Engineer: The target is the Rho-binding antiterminator from Marinobacter.

Target sequence: MPNFPSTPSATASYSVQGMLQEYLGSGQLTEVVYRDSAGQICTVHDVIRELCSRAGQDFLLLGRGTMLPLDHVITINGRLLAGSTG

Starting minibinder: MSLEELLKKLLAERKTFPFKLTIGGKTYDFEFDKDYPPDLIEMIRILRENGLSDKTIRRTVRIVIRFAEEELKKN

Predicted structure:
Amino acid sequence: MPNFPSTPSATASYSVQGMLQEYLGSGQLTEVVYRDSAGQICTVHDVIRELCSRAGQDFLLLGRGTMLPLDHVITINGRLLAGSTG
Amino acid sequence: MSLEELLKKLLAERKTFPFKLTIGGKTYDFEFDKDYPPDLIEMIRILRENGLSDKTIRRTVRIVIRFAEEELKKN
């Protein structure tokens, strides 16, 4: 159940993990579109190594060491994260 | 109103959309202008230099255009 623009839930995080399973650990170059802390739209092309938690927030860890807050991620390979971002 | 003042007014009304590309460990900062896309052309060149397929490049361009259109809706 999408939950735009609400805060993420544990169920939402699980749903996003299911979608990400295709990319995690694949070694496949992946396009991630996100907003940075200044609100600027960014695209990064890297591998997605894992979904991890830090201080109660979920992050994507990229191959070059970038950690992206999951709730700032907009699309992965053109797929919109349903309003169940975490 | 002088020509200079008119041009300054028209340029101040122009809307741009900041966009950042990170690829190959490098980060490039662009400012997309929907009506004059030199930064979009430069982004395409950089994506090709990094070996991305035309399919992937088209997807990235569509994303930039989509977000530029979303910024225009805020008017």
């Amino acid at each position: 159940m999408p939950n735009f623009p609400s805060t993420p839930s544990a169920t939402a995080s699980y749903s996003v993990q299911g979608m990400l399973q295709e990319y995690l650990g694949s070694g496949q170059l992946t396009e991630v579109v996100y907003r940075d802390s200044a609100g600027q739209i960014c695209t990064v092309h890297d591998v997605i190594r894992e979904l991890c938690s830090r201080a109660g927030q979920d992050f994507l860890l990229l191959g070059r060491g970038t950690m992206l807050p999951l709730d700032h991620v907009i699309t992965i390979n053109g797929r919109l994260l349903a309003g169940s971002t975490g | 109103m002088s020509l200079e003042e008119l041009l300054k007014k028209l340029l101040a009304e122009r809307k741009t959309f900041p966009f950042k590309l990170t690829i190959g460990g490098k980060t490039y900062d662009f400012e997309f202008d929907k009506d004059y896309p030199p930064d979009l052309i430069e982004m395409i060149r950089i994506l090709r230099e990094n070996g991305l397929s035309d399919k992937t490049i088209r997807r990235t361009v569509r994303i930039v255009i989509r977000f530029a259109e979303e910024e225009l809706k805020k008017n």

Analyst: All structures and binding effects discussed here are computed, not measured.

Engineer: What do Thr22Ile and Ile63Thr do to the binder?

Analyst: Together they are predicted to improve binding, and this variant becomes the parent. In the binder's strand, residue 22 keeps its backbone hydrogen bonds to target Thr43 and His45, and isoleucine may better suit the adjacent nonpolar target Val44. In helix 3, residue 63 still meets target Val33, while binder Leu47 gains contact with target His45. Neither mutation can be credited alone.

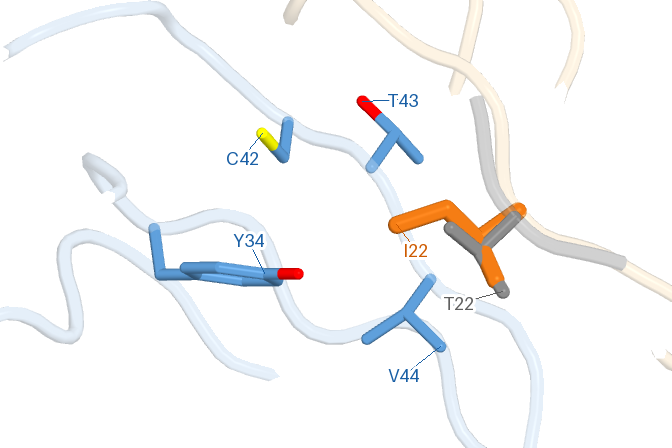
Thr22Ile beside target Cys42, Thr43 and Val44, with the old side chain gray, the new one orange and target residues blue. Each close-up shows one of several predicted models, with close polar atoms joined by dashes; the discussion ignores those that don't recur across predictions.

Engineer: What about Phe67Ile, in helix 3?

Analyst: The modelled interaction gets stronger, so the mutation is kept. Phenylalanine rests against target Ile74, whereas isoleucine reaches target Val33, Ile41 and Ile74, although binder Thr63 loses its contact with Val33. The smaller, branched side chain probably fits this hydrophobic patch better.

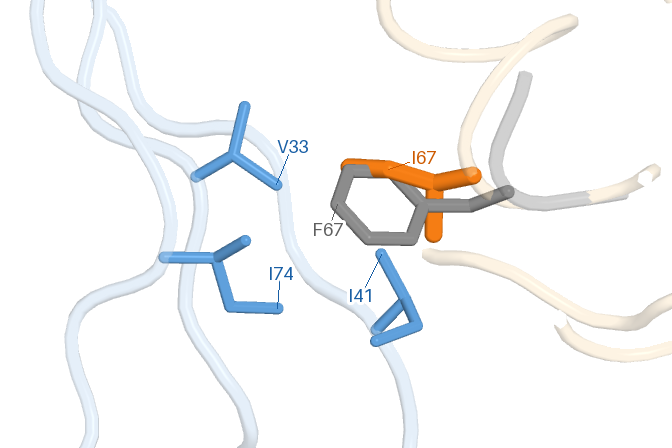
Phe67Ile with target Val33, Ile41 and Ile74.

Engineer: How does Ile22Ser with Leu47Gln fare?

Analyst: It is a far poorer predicted binder, and the parent stays. Ser22 retains the backbone bonds and the contact with target Val44, but offers less nonpolar surface. In helix 2, Gln47 only grazes target His45, where leucine sits snugly. Lost hydrophobic packing at either position could be responsible.

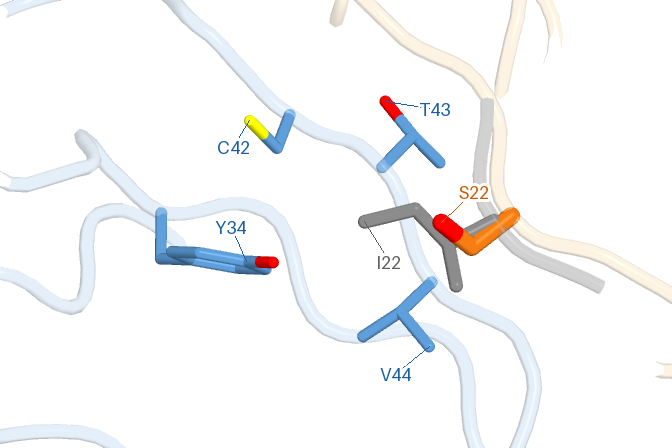
Ile22Ser with target Tyr34, Cys42, Thr43 and Val44.

Engineer: And Lys20Arg, Gly25Ile and Ile67Thr?

Analyst: That set is computed to be highly unfavorable and is dropped. In the parent, Lys20 lies along target Gln40 and Cys42, loop residue Gly25 skims target Arg64, and Ile67 covers the hydrophobic patch. The variant has no reliable placement, so its contacts are unknown. A polar threonine on that patch is one possible cause.

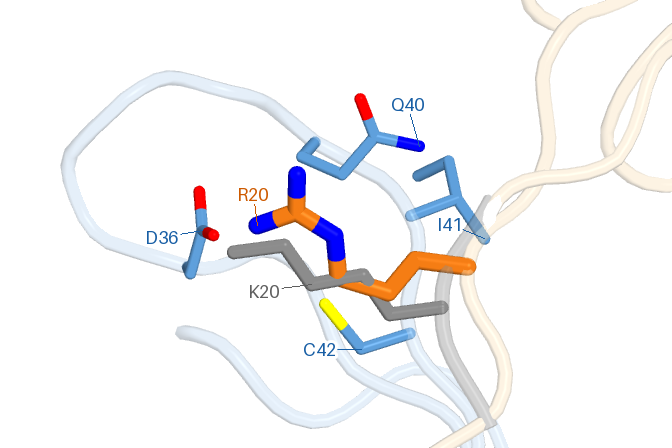
Lys20Arg with target Asp36, Gln40, Ile41 and Cys42.

Engineer: What happens with Gly24Asp, in the loop after the strand?

Analyst: It is predicted to impair binding severely, so glycine stays. Both residues only brush target Arg64, and the contacts don't explain the loss. Although aspartate might seem a good partner for arginine, the loop may need a backbone shape that glycine adopts more easily.

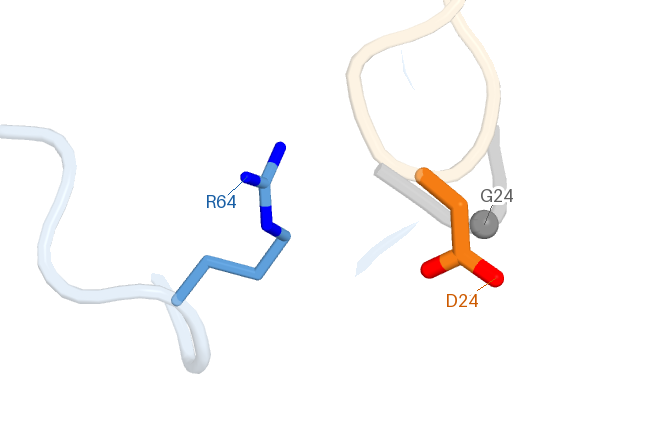
Gly24Asp with target Arg64.

Engineer: What comes of Leu6Ala, Ile23Val and Asn75Gln?

Analyst: Predicted binding is about the same, and the parent is retained. At the strand's end, Val23 leans on target His45 as isoleucine does, suggesting that the shorter side chain suffices. Binder positions 6 and 75 have no lasting target contact before or after.

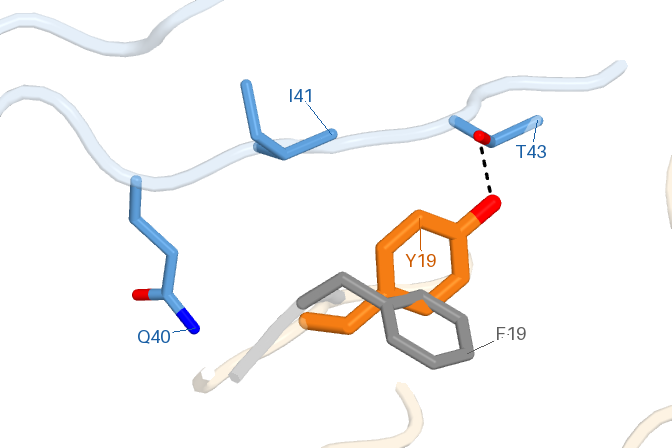

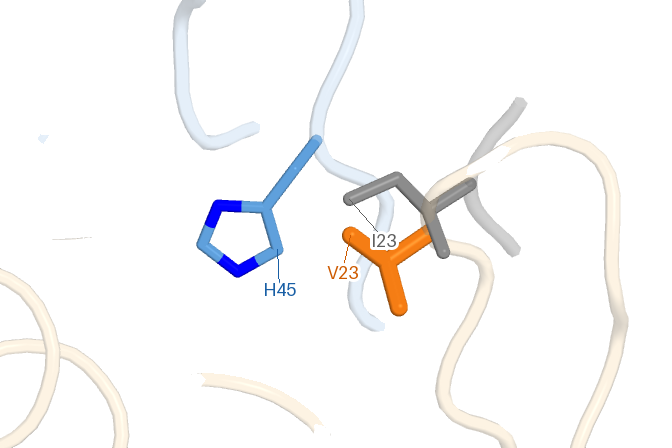

Ile23Val with target His45.

Engineer: How about Lys20Phe with Ile67Trp?

Analyst: The modelled interaction gets much weaker, and neither is kept. Parent Lys20 pairs its backbone with target Ile41 and Thr43, and Ile67 also meets Ile41, but the variant cannot be positioned with confidence. Large aromatic groups may crowd the strand pairing, the hydrophobic patch or both.

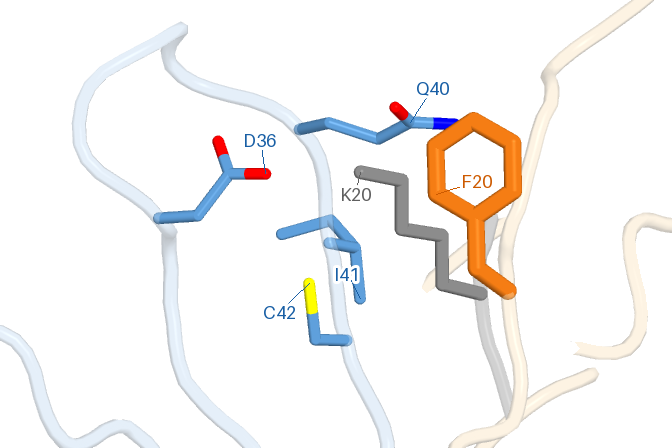
Lys20Phe, laid onto the parent's pose, with target Asp36, Gln40, Ile41 and Cys42.

Engineer: What do Ile67Phe and Glu69Arg give?

Analyst: A poorer predicted binder, so the parent stands. Here phenylalanine reaches the same target residues as isoleucine, and position 69 stays off the interface. Binder Phe19 gains contact with target Thr43, but binder Thr60 loses its packing against target Glu31. The ring may shift the helix, though an effect of the charge reversal cannot be excluded.

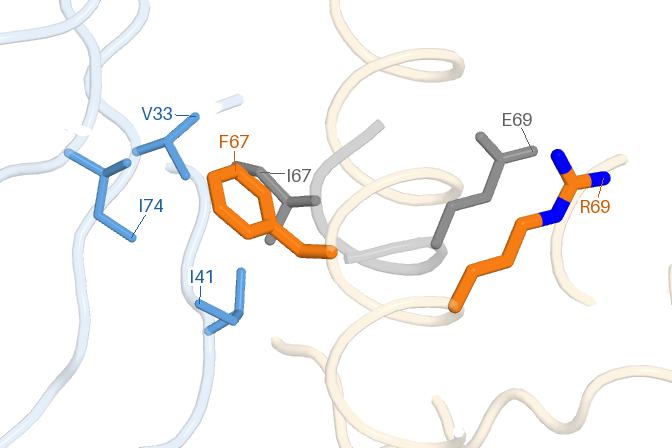
Ile67Phe and Glu69Arg with target Val33, Ile41 and Ile74.

Engineer: And Ile23Val with Ile67Tyr?

Analyst: This pair is predicted to impair binding and is set aside. Val23 keeps its contact with target His45, but Tyr67 trades isoleucine's close fit for glancing contacts with target Ile41, Ile74 and Leu80. Binder Thr63 regains target Val33, while Thr60 again loses packing against target Glu31. Since Val23 appears tolerated in an earlier variant, tyrosine is the likelier cause.

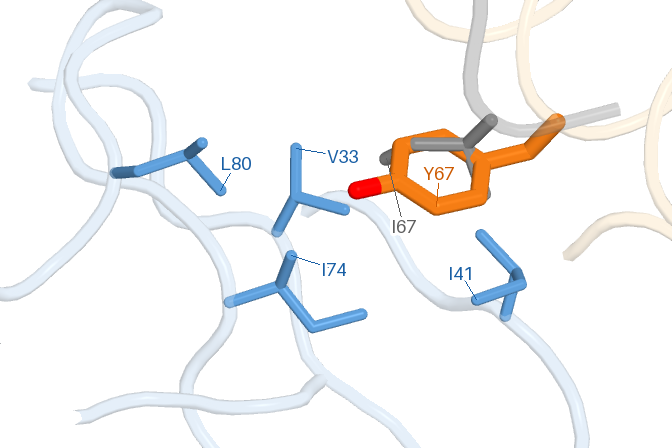
Ile67Tyr with target Val33, Ile41, Ile74 and Leu80.

Engineer: What is the effect of Gly24Gln, Arg59Asn and Thr60His?

Analyst: They are computed to be strongly unfavorable, and the parent stays. In its helix 3, Arg59 hydrogen-bonds to target Asn77 and Thr60 to target Glu31. The variant has no dependable bound arrangement. Shortening the arginine or enlarging the threonine could break those bonds, and losing the loop glycine may also matter.

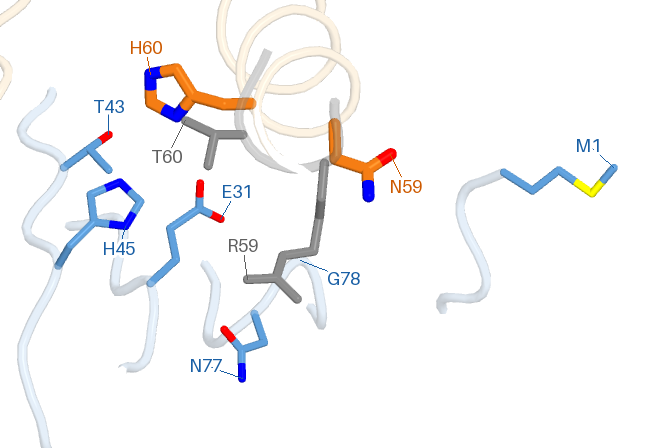
Thr60His and Arg59Asn with target Glu31, His45, Asn77 and Gly78.

Engineer: How do Glu4Lys, Phe17Leu and Phe19Leu fare?

Analyst: They make a better predicted binder, which becomes the parent. Both strand leucines touch target Ile41, as the phenylalanines do, and binder Pro18 gains contact with target Gln40. Position 4, in helix 1, makes no stable target contact. Leucines may fit more comfortably around Ile41, but the individual effects are not separated.

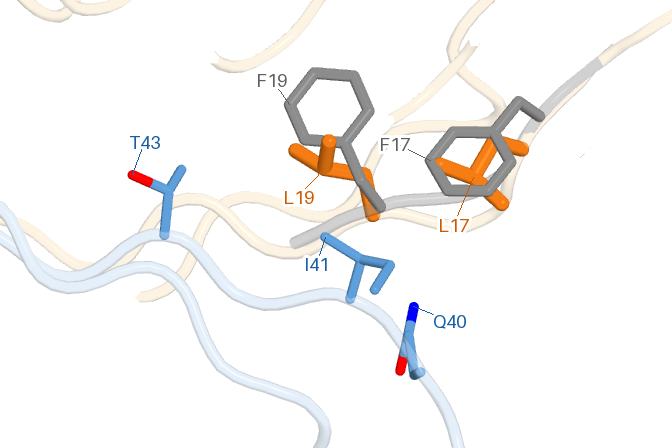
Phe19Leu and Phe17Leu with target Gln40, Ile41 and Thr43.

Engineer: What about Lys8Ile in helix 1 and Ile65Arg in helix 3?

Analyst: The pair is predicted to improve binding and is carried forward. Neither position steadily touches the target, before or after. Elsewhere, binder Thr60 adds a backbone hydrogen bond to target Glu31 and a hydrogen bond to target His45, binder Val64 meets target Thr43, and binder Leu17 leaves target Ile41. The effect seems indirect, perhaps through how helix 3 settles.

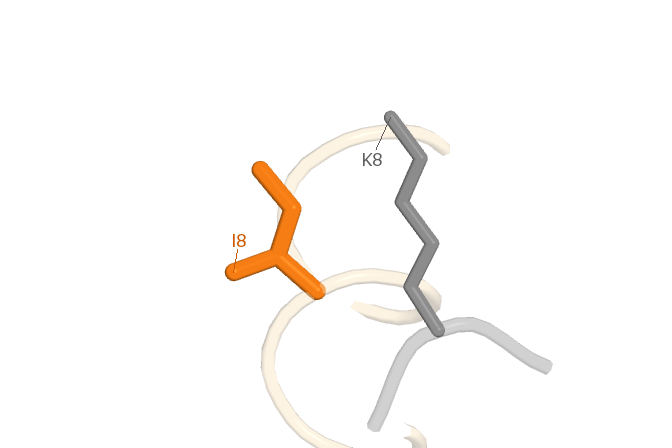
Lys8Ile, with no target residue close enough to draw.

Engineer: And Leu3Lys, Leu10Ala and Ala12Leu?

Analyst: The modelled interaction is essentially unchanged, so the parent remains. These helix 1 positions make no persistent target contact with either set of side chains, which may explain their tolerance.

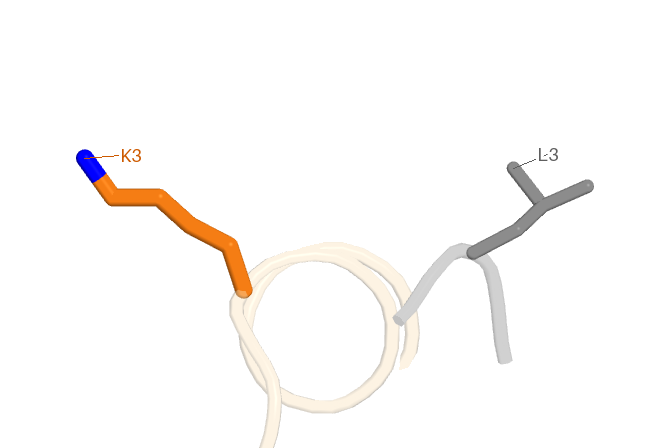
Leu3Lys, with the parent laid onto the variant's pose and no target residue nearby.

Engineer: What happens with Lys15Gly, Asp39Glu and Thr60Gln?

Analyst: They are predicted to impair binding greatly and are discarded. In the parent, loop residue Lys15 and helix 2 residue Asp39 lie off the interface, while Thr60 bonds to target Glu31 and His45. The variant's placement is uncertain. Glutamine may be too long for that polar site, though the other mutations could disturb the fold.

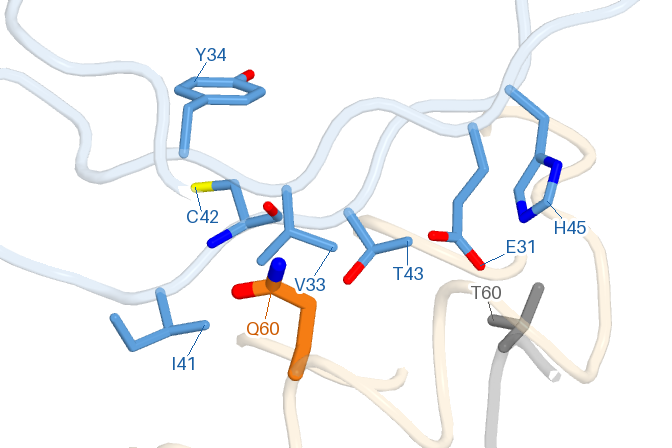
Thr60Gln, laid onto the parent's pose, with target residues including Glu31, Thr43 and His45.

Engineer: What does Leu3Lys do alone?

Analyst: It is computed to be roughly neutral and is not adopted. Neither side chain engages the target. Binder Arg59 loses a salt bridge and Thr60 a backbone hydrogen bond, both with target Glu31, so those particular bonds may be dispensable.

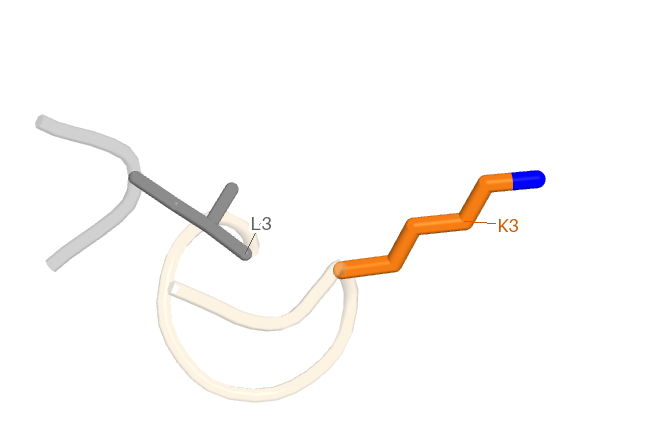
Leu3Lys, with the parent laid onto the new pose and no target residue within drawing range.

Engineer: And Arg59Pro, Thr60Met and Glu71Leu?

Analyst: The modelled interaction becomes far weaker, and the parent is kept. Its Arg59, Thr60 and Glu71 supply polar links to target Asn77, Glu31, His45 and Arg35. No trustworthy complex emerges for the variant. Nonpolar replacements would likely forfeit those links, and proline may also distort helix 3.

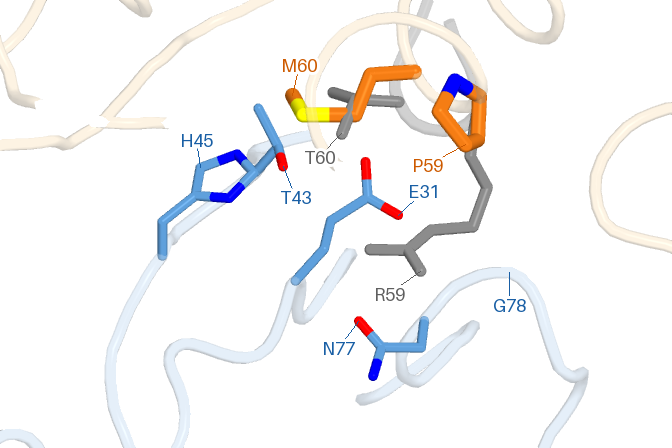
Thr60Met and Arg59Pro with target Glu31, His45, Asn77 and Gly78.

Engineer: Which design is best overall?

Analyst: The one carrying Glu4Lys, Lys8Ile, Phe17Leu, Phe19Leu, Thr22Ile, Ile63Thr, Ile65Arg and Phe67Ile. It is a far better predicted binder than the start, with a confidently modelled interface.

Final sequence: MSLKELLIKLLAERKTLPLKLIIGGKTYDFEFDKDYPPDLIEMIRILRENGLSDKTIRRTVRTVRRIAEEELKKN

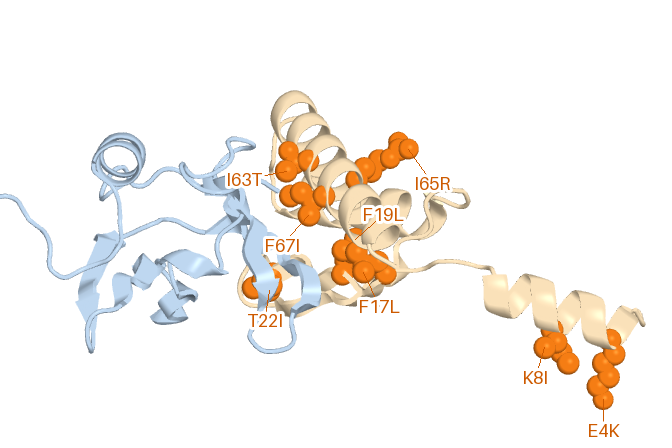
The final complex, with the target pale blue, the binder pale orange and side chains that differ from the start as orange spheres.

Engineer: One variant is missing above: Phe19Tyr with Glu71Val, which belongs directly after Gly24Asp. How does it compare with the parent at that point?

Analyst: It is computed to be unfavorable and is not kept. Tyr19 retains the contact with target Ile41 and adds a hydrogen bond to target Thr43, but Val71 gives up a salt bridge with target Arg35, and binder Thr60 loses packing against target Glu31. Those losses may outweigh the new bond.

Engineer: What does this target want from a binder?

Analyst: The predictions favor a strand whose residues 20 and 22 pair through the backbone with target Ile41, Thr43 and His45. They favor keeping Lys20, with aliphatic side chains at binder positions 19, 21, 22 and 23, followed by Gly24. On helix 3, they favor Ile67 against target Val33, Ile41 and Ile74, a small polar Thr60 beside target Glu31 and His45, Arg59 reaching target Asn77, and acidic Glu71 opposite target Arg35.

They disfavor aspartate at binder position 24, aromatic or polar residues at 67, serine at 22, larger residues at 60, and removing the charges at 59 and 71. Most of these preferences are inferred from combined mutations, since only Gly24 and Ile67 have support from single changes.